Q: A loop phenylalanine, flanked by leucine and proline, stands out at this site on a Xenorhabdus toxin. The target sequence, possibly one domain of the protein, is: MTRLLTKLKVKVLIFILMTFSHFSHSISDKIELIDLIGLKLSQSNGVGTIEACRKWNLNTDDIYKIFKISNKYEYNPHREFDYAPCDMEGKVSLNGEIWNFYINGGGITILKKNNDTIYLGCNSKECDPFFLFPFDDTNL

The starting nanobody is: EVQLVESGGGLVQPGRSLTLSCAASGFTARRSAMGWYRQAPGKQRELVAAIFGRITIYADSVKGRFTISRDNAKNSIYLQMNSLRPEDTALYYCAADPPGSTGTYWGQGTQVTVSS

A model of the two together, with the target as the first chain:
């Protein structure tokens, strides 16, 4: 009886420590949209390209979702994503620091602050509503 | 070399259907803005439909009757033309803006004639 109660107390203590560590991981990232500057085109003409890019639209909730579900890269992942001739530009606060963001219609997001750069890429099925090129349309 | 080859034009009666095809080579259609233009004699060339990624665009005069689509495996776009009218009579051109291009590429065109 006493040895079993001691084992239960140790297991409960370990569980509590694990849960506290888990809570501290998620609280440190604060994301606040400061300014949505809007659509930037890298082409001025073409076969309906301007109209297609203008139909590509992101609201505030979409932008927060993109930041949340995108993977971080140590390099510009331009070979792993399709490029679109349109970006959504704006400013975001990350943990109190202001960054410029450039969300490409093909799934790459670039965040810039002075000499610092963060590369994000959205390459899962959950990304499909937010970008011009669906994740799963390249197979055959 | 970039090439666009149209097919599927012809003479049809009003109310009938045609499917136009455009096979692309020298670039990836999936990554390009592509579309169909038409030109009737004495008129300016006009956009009929365009496709880029998952976005489609239609001229008001063809909405609900025409459907643009892309087959990535065949590197081709199509124009399904339903409920054809005499005013749809024109030379139909496939056009593309491949990634990084400075201009629009055009096919030679395929004639569509809608007449009794």
């Amino acid at each position: 009886m006493t040895r079993l109660l001691t084992k239960l107390k140790v297991k409960v203590l370990i569980f509590i420590l694990m849960t506290f560590s888990h809570f501290s991981h998620s609280i440190s990232d604060k994301i606040e949209l400061i300014d949505l500057i809007g659509l930037k085109l890298s082409q001025s003409n073409g076969v309906g390209t301007i109209e297609a890019c203008r139909k590509w639209n992101l609201n505030t909730d979409d932008i927060y979702k993109i930041f949340k579900i995108s993977n971080k890269y140590e390099y510009n992942p331009h070979r792993e994503f399709d490029y679109a001739p349109c970006d959504m530009e704006g400013k975001v606060s990350l943990n109190g620091e202001i960054w410029n963001f450039y969300i490409n219609g093909g799934g790459i997001t670039i965040l810039k602050k002075n000499n610092d750069t963060i590369y994000l890429g959205c390459n899962s099925k959950e990304c499909d509503p937010f970008f011009l090129f669906p994740f799963d349309d390249t197979n055959l | 070399e970039v090439q666009l080859v149209e097919s599927g034009g012809g003479l049809v009666q009003p109310g009938r259907s045609l499917t136009l095809s455009c096979a692309a080579s020298g670039f990836t259609a999936r990554r390009s803005a592509m579309g169909w233009y038409r030109q009737a004699p004495g008129k300016q060339r006009e956009l009929v439909a365009a496709i880029f990624g998952r976005i489609t665009i239609y001229a008001d005069s063809v909405k609900g009757r025409f459907t643009i689509s892309r087959d990535n495996a065949k590197n081709s776009i199509y124009l399904q033309m339903n409920s054809l009218r005499p005013e749809d009579t024109a030379l139909y051109y496939c056009a593309a803006d491949p990634p990084g291009s400075t201009g629009t590429y055009w096919g030679q065109g395929t004639q569509v004639t809608v007449s009794s």

How do they meet?

A: That residue, target Phe133, joins Ala52 and Pro85 in a nonpolar patch under the binder's CDR2. CDR1 reaches target Asp82, and CDR3 lies against target Gly46 and Val47. Numbering is sequential along each chain. All structures and outcomes here are computed, and none is measured experimentally.

Q: What happens with the binder substitutions R54K, I57L and A96E?

A: Arg54 hydrogen-bonds to the target backbone at Asp128 and Leu132, Ile57 lies along the target helix from Gly48 to Lys55, and Ala96 grazes target Val47. Computed binding falls sharply against the template, meaning the best design so far. No reliable pose emerges, so the cause is unclear.

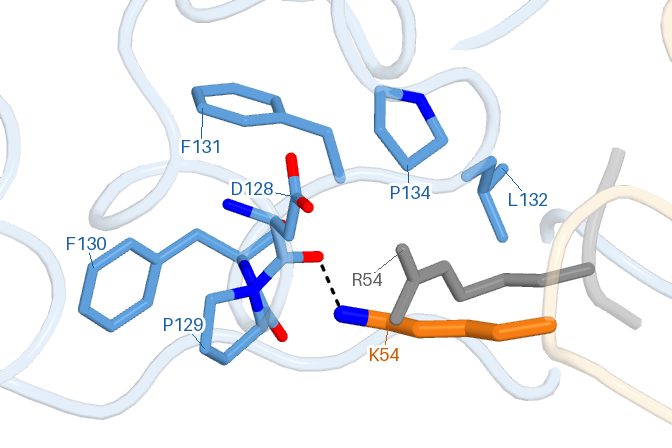
R54K is shown near target Asp128 and Leu132, with the old side chain gray, the new one orange and target residues blue. Only one of the repeated predictions is pictured each time, with dashes for its possible hydrogen bonds; the description keeps to bonds found in a majority of the models.

Q: And R30S, R31I and I55V?

A: Both arginines form salt bridges to target Asp82, while Ile55 rests on target Ala52, Lys55 and Leu132. This variant is far inferior by the score. Its placement is uncertain, but removing both positive charges beside an aspartate may be costly.

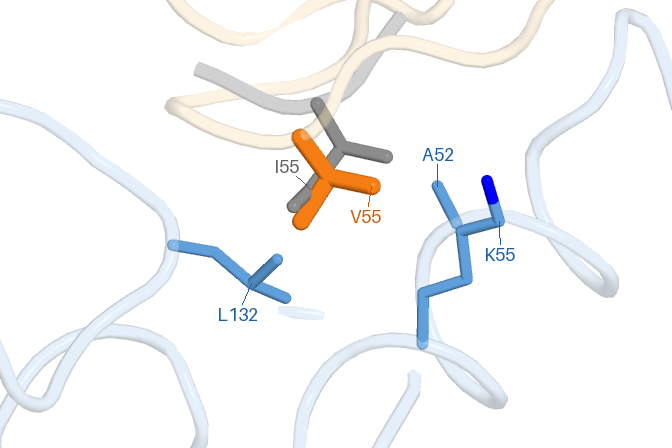
I55V is shown with target Ala52, Lys55 and Leu132.

Q: What about F52T, A95I and D97I?

A: Phe52 covers the nonpolar patch, Ala95 brushes target Val47, and Asp97 hydrogen-bonds to that valine's backbone. Computed binding drops steeply. There is no dependable pose, though threonine offers less nonpolar surface and isoleucine's side chain cannot hydrogen-bond.

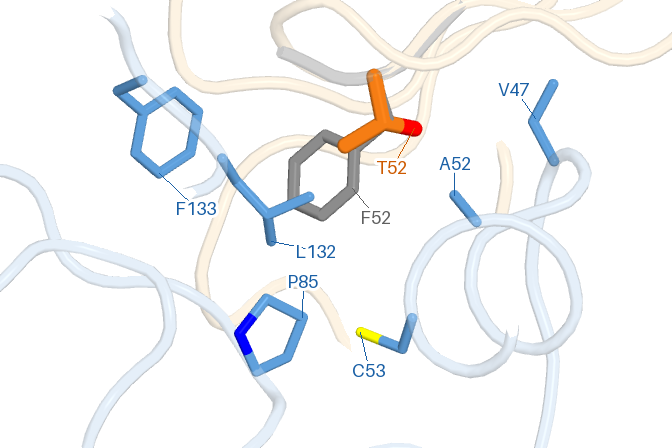
F52T is laid onto the earlier pose beside target Ala52, Pro85 and Phe133.

Q: How does G53W fare alone?

A: Gly53 just reaches target Leu132 and Phe133. Computed binding goes down. The pose is unresolved; perhaps tryptophan lacks room, or the loop needs glycine's flexibility.

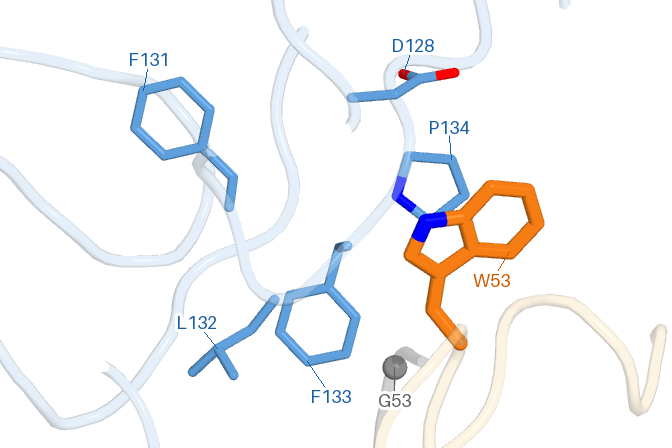
G53W is shown near target Leu132 and Phe133.

Q: And F52E?

A: Phe52 sits against target Ala52, Pro85 and Phe133. The variant is far inferior by the score. Its contacts cannot be assigned, but burying a charge among nonpolar residues is probably unfavorable.

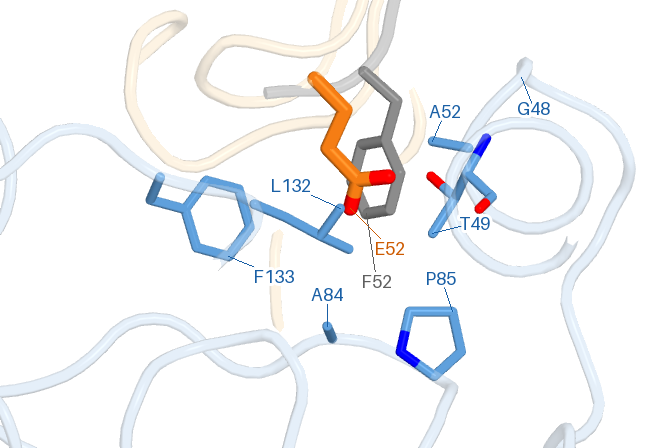
F52E appears with target Ala52, Pro85 and Phe133.

Q: What do T56V, I57F and A95I do?

A: Thr56 skims target Lys55, Ile57 lies on the helix, and Ala95 is at the edge of target Val47. Together they send computed binding far down. Added bulk may crowd the helix, though no trustworthy pose confirms this.

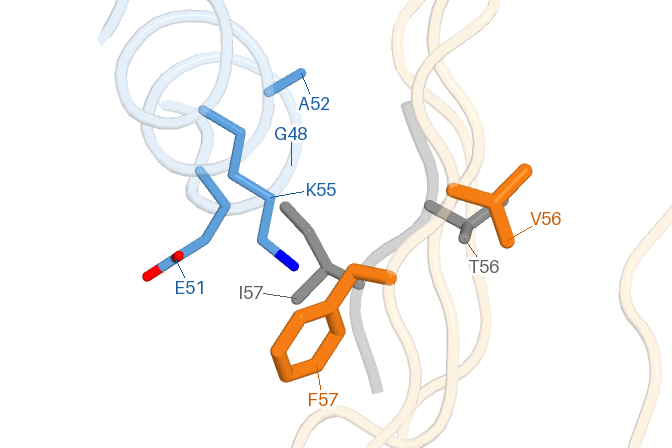
I57F and T56V are shown by target Glu51 and Lys55.

Q: What of A50M, I57F and D97T?

A: Ala50 and Asp97 both contact target Val47, with Ile57 farther along the helix. By the score, this variant is inferior. Its placement is unsettled, and the effect of two larger side chains cannot be separated from losing the aspartate.

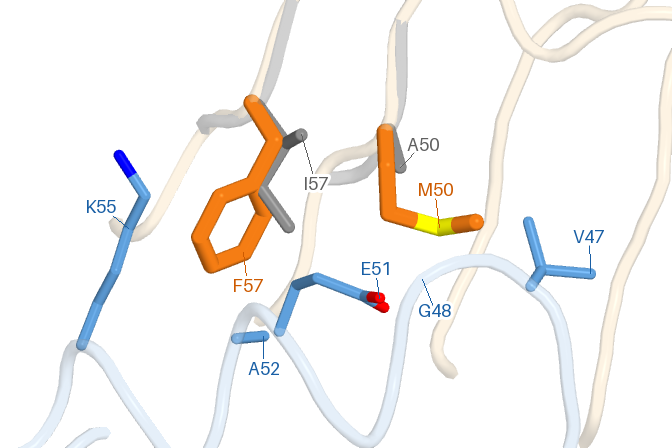
I57F and A50M are laid onto the earlier pose near target Val47, Glu51 and Lys55.

Q: And R31I, A33L and I57V?

A: Arg31 pairs with target Asp82, Ala33 touches target Val47, and Ile57 spans the helix. Computed binding declines. Ile31 now meets target Asp82 and Phe133, Leu33 meets target Gly48 and Thr49, and Val57 keeps only target Lys55. Binder Ser101 gains a backbone hydrogen bond to target Asn45, while Asp97 loses its bond to Val47. The larger leucine may shift how the binder sits.

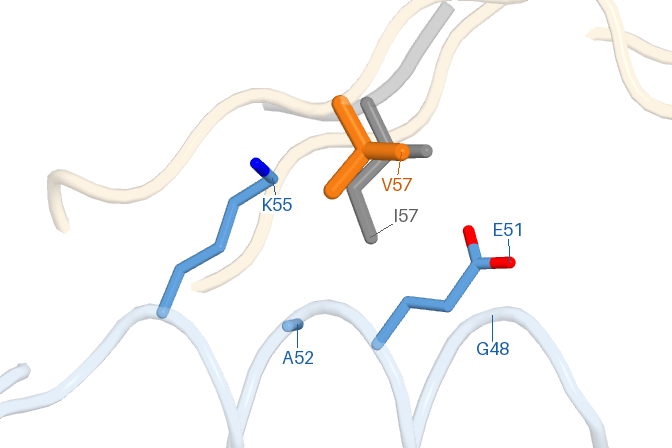
I57V is shown against target Gly48, Glu51, Ala52 and Lys55.

Q: How about G35F, A95I and D97L?

A: Gly35 and Ala95 lightly touch target Val47, whose backbone bonds to Asp97. There is a large fall in computed binding. No clear pose results; crowding and the loss of a polar partner are both plausible.

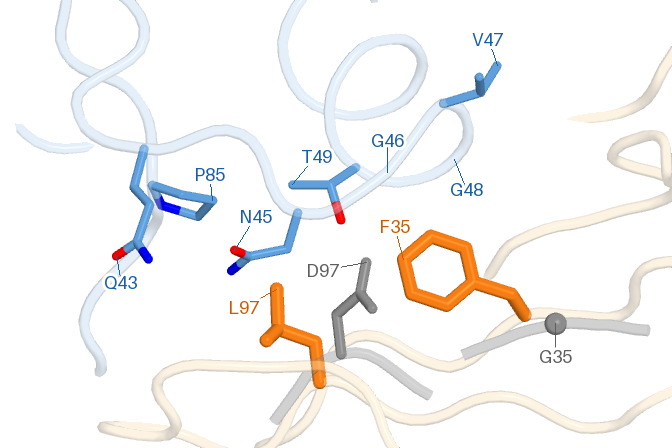
D97L and G35F appear near target Gly46, Val47 and Thr49.

Q: What does F52L do?

A: Phe52 occupies the patch of target Ala52, Pro85 and Phe133. Computed binding goes up, and this variant becomes the template. Leu52 touches the same residues, so the contacts alone do not explain the gain. A smaller, still nonpolar side chain may fit more comfortably.

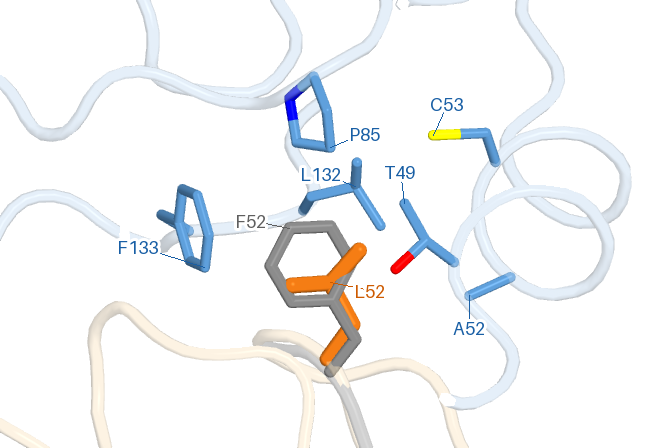
F52L is shown among target Ala52, Pro85 and Phe133.

Q: What follows from A33S, L52F and I55L?

A: In this template Ala33 grazes target Val47 and Thr49, Leu52 fills the patch, and Ile55 contacts target Ala52, Lys55 and Leu132. The result is far inferior by the score. No firm pose is available. Restoring phenylalanine probably contributes, but the other substitutions may too.

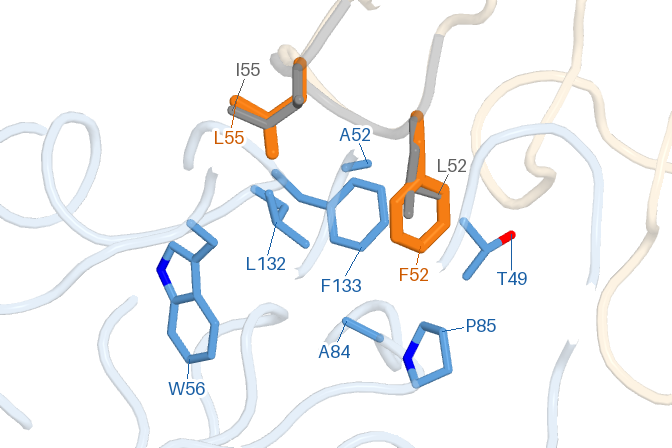
L52F and I55L are shown with target Ala52, Leu132 and Phe133.

Q: And A50Y, L52Y and I57N?

A: Ala50 touches target Val47, Leu52 the patch, and Ile57 target Glu51, Ala52 and Lys55. Computed binding goes down sharply. Tyr50 hydrogen-bonds to the target backbone at Glu51 and Ala52, Tyr52 keeps the patch, and Asn57 retains only Lys55. The pose shifts, and binder Thr56 and Asp97 lose hydrogen bonds, suggesting that the rings displace the binder.

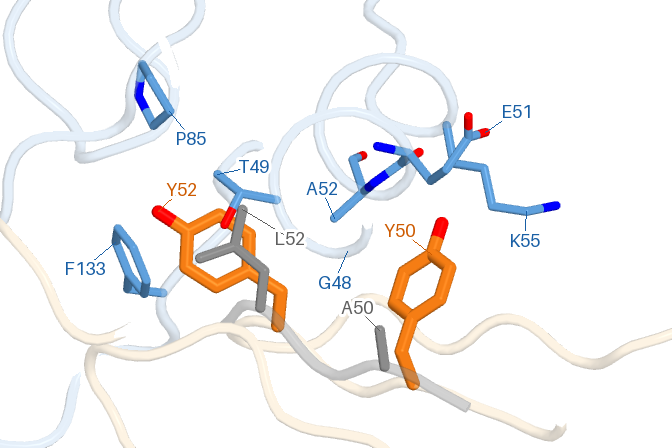
L52Y and A50Y appear beside target Glu51, Ala52 and Phe133.

Q: What about R31I, A33T and D97E?

A: Arg31 forms a salt bridge with target Asp82, Ala33 hardly reaches the helix, and Asp97 bonds to target Val47's backbone. Computed binding rises greatly, and all three substitutions join the template. Ile31 rests on target Asp82 and Phe133. Thr33 and Glu97 both hydrogen-bond to target Thr49, and Glu97 also bonds to the backbone of target Gly46. Binder Tyr37 trades its Val47 contact for a bond to target Gly48's backbone, Leu52 and Ile55 add target Leu132 and Trp56 respectively, and Arg30 loses target Asp136. The new polar network may explain the gain, but no substitution is tested alone.

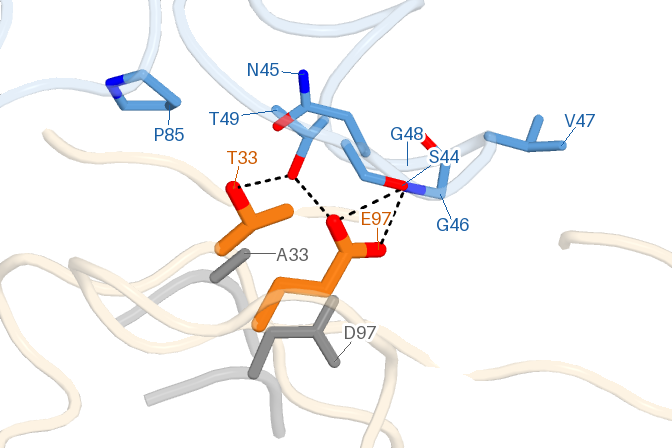
D97E and A33T are shown near target Gly46, Gly48 and Thr49.

Q: How does I57V fare by itself?

A: Ile57 leans on target Glu51, Ala52 and Lys55. Computed binding is about unchanged, so the template keeps isoleucine. Valine reaches the same residues, suggesting that the extra carbon matters little here.

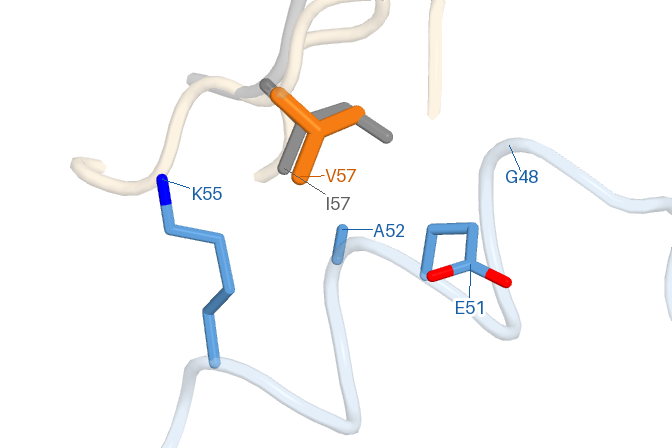
I57V appears beside target Glu51, Ala52 and Lys55.

Q: And T102P?

A: Thr102, in CDR3, only brushes target Ser44. The variant is roughly level by the score and is not carried forward. Proline grazes target Asn45 instead, so this position seems peripheral.

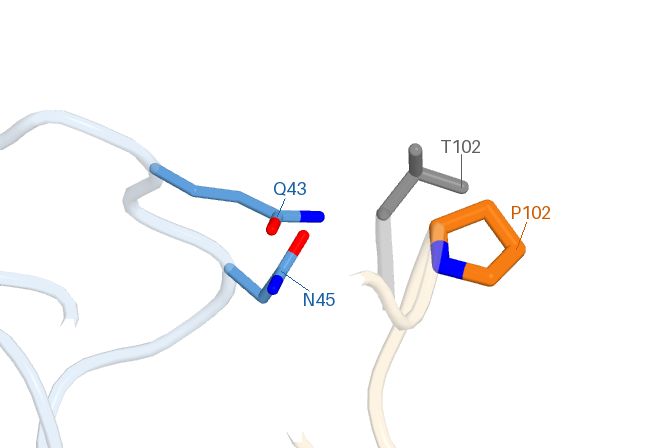
T102P is shown near target Gln43 and Asn45.

Q: What does L52I do?

A: Leu52 nestles among target Ala52, Pro85, Leu132 and Phe133. Computed binding plunges, and leucine stays. No reliable pose remains. Since the two residues are the same size, isoleucine's branching next to the backbone may be the problem.

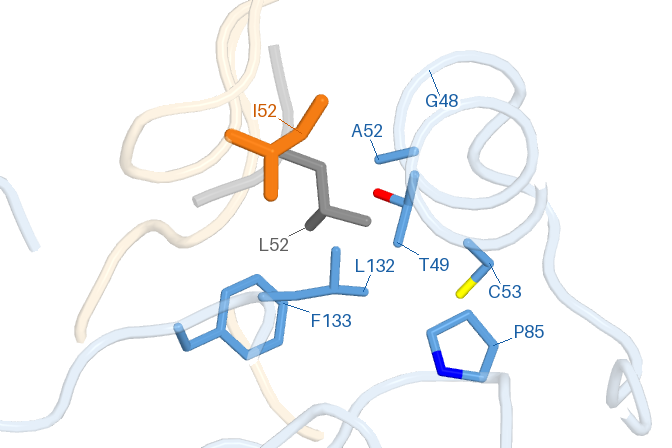
L52I is shown with target Ala52, Pro85, Leu132 and Phe133.

Q: Which design is best overall?

A: The one carrying R31I, A33T, F52L and D97E, which is far superior to the start by the score. Its sequence is: EVQLVESGGGLVQPGRSLTLSCAASGFTARISTMGWYRQAPGKQRELVAAILGRITIYADSVKGRFTISRDNAKNSIYLQMNSLRPEDTALYYCAAEPPGSTGTYWGQGTQVTVSS

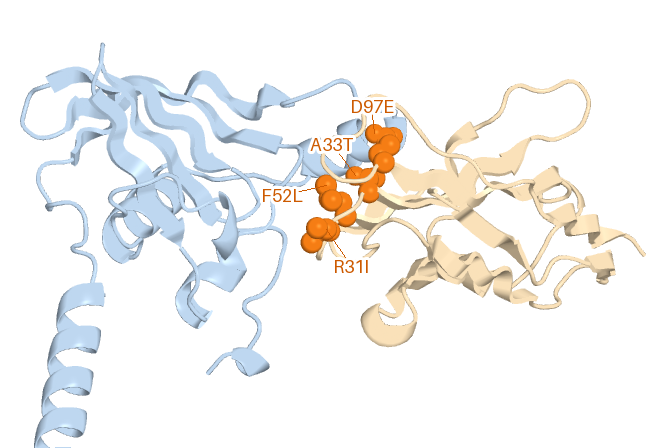
The final complex shows the target in pale blue and the binder in pale orange, with side chains that differ from the start as orange spheres.

Q: So what does this target want from a binder?

A: The predictions favor leucine at binder position 52, on the nonpolar patch around target Phe133. Ile55 and Ile57 support it along the helix, and valine serves about equally at 57. Near target Gly46 to Thr49, they favor hydrogen-bonding partners: framework Tyr37, plus Thr33 and Glu97, whose benefit is seen only together with nonpolar Ile31. The best design also keeps Arg30 paired with target Asp82 and Arg54 bonded to the target backbone around Leu132.

They disfavor glutamate or isoleucine at binder position 52 and tryptophan at 53. Bulky residues at 35, 50, 57 or 95 and nonpolar ones at 97 also look unfavorable, though that evidence comes only from combined substitutions.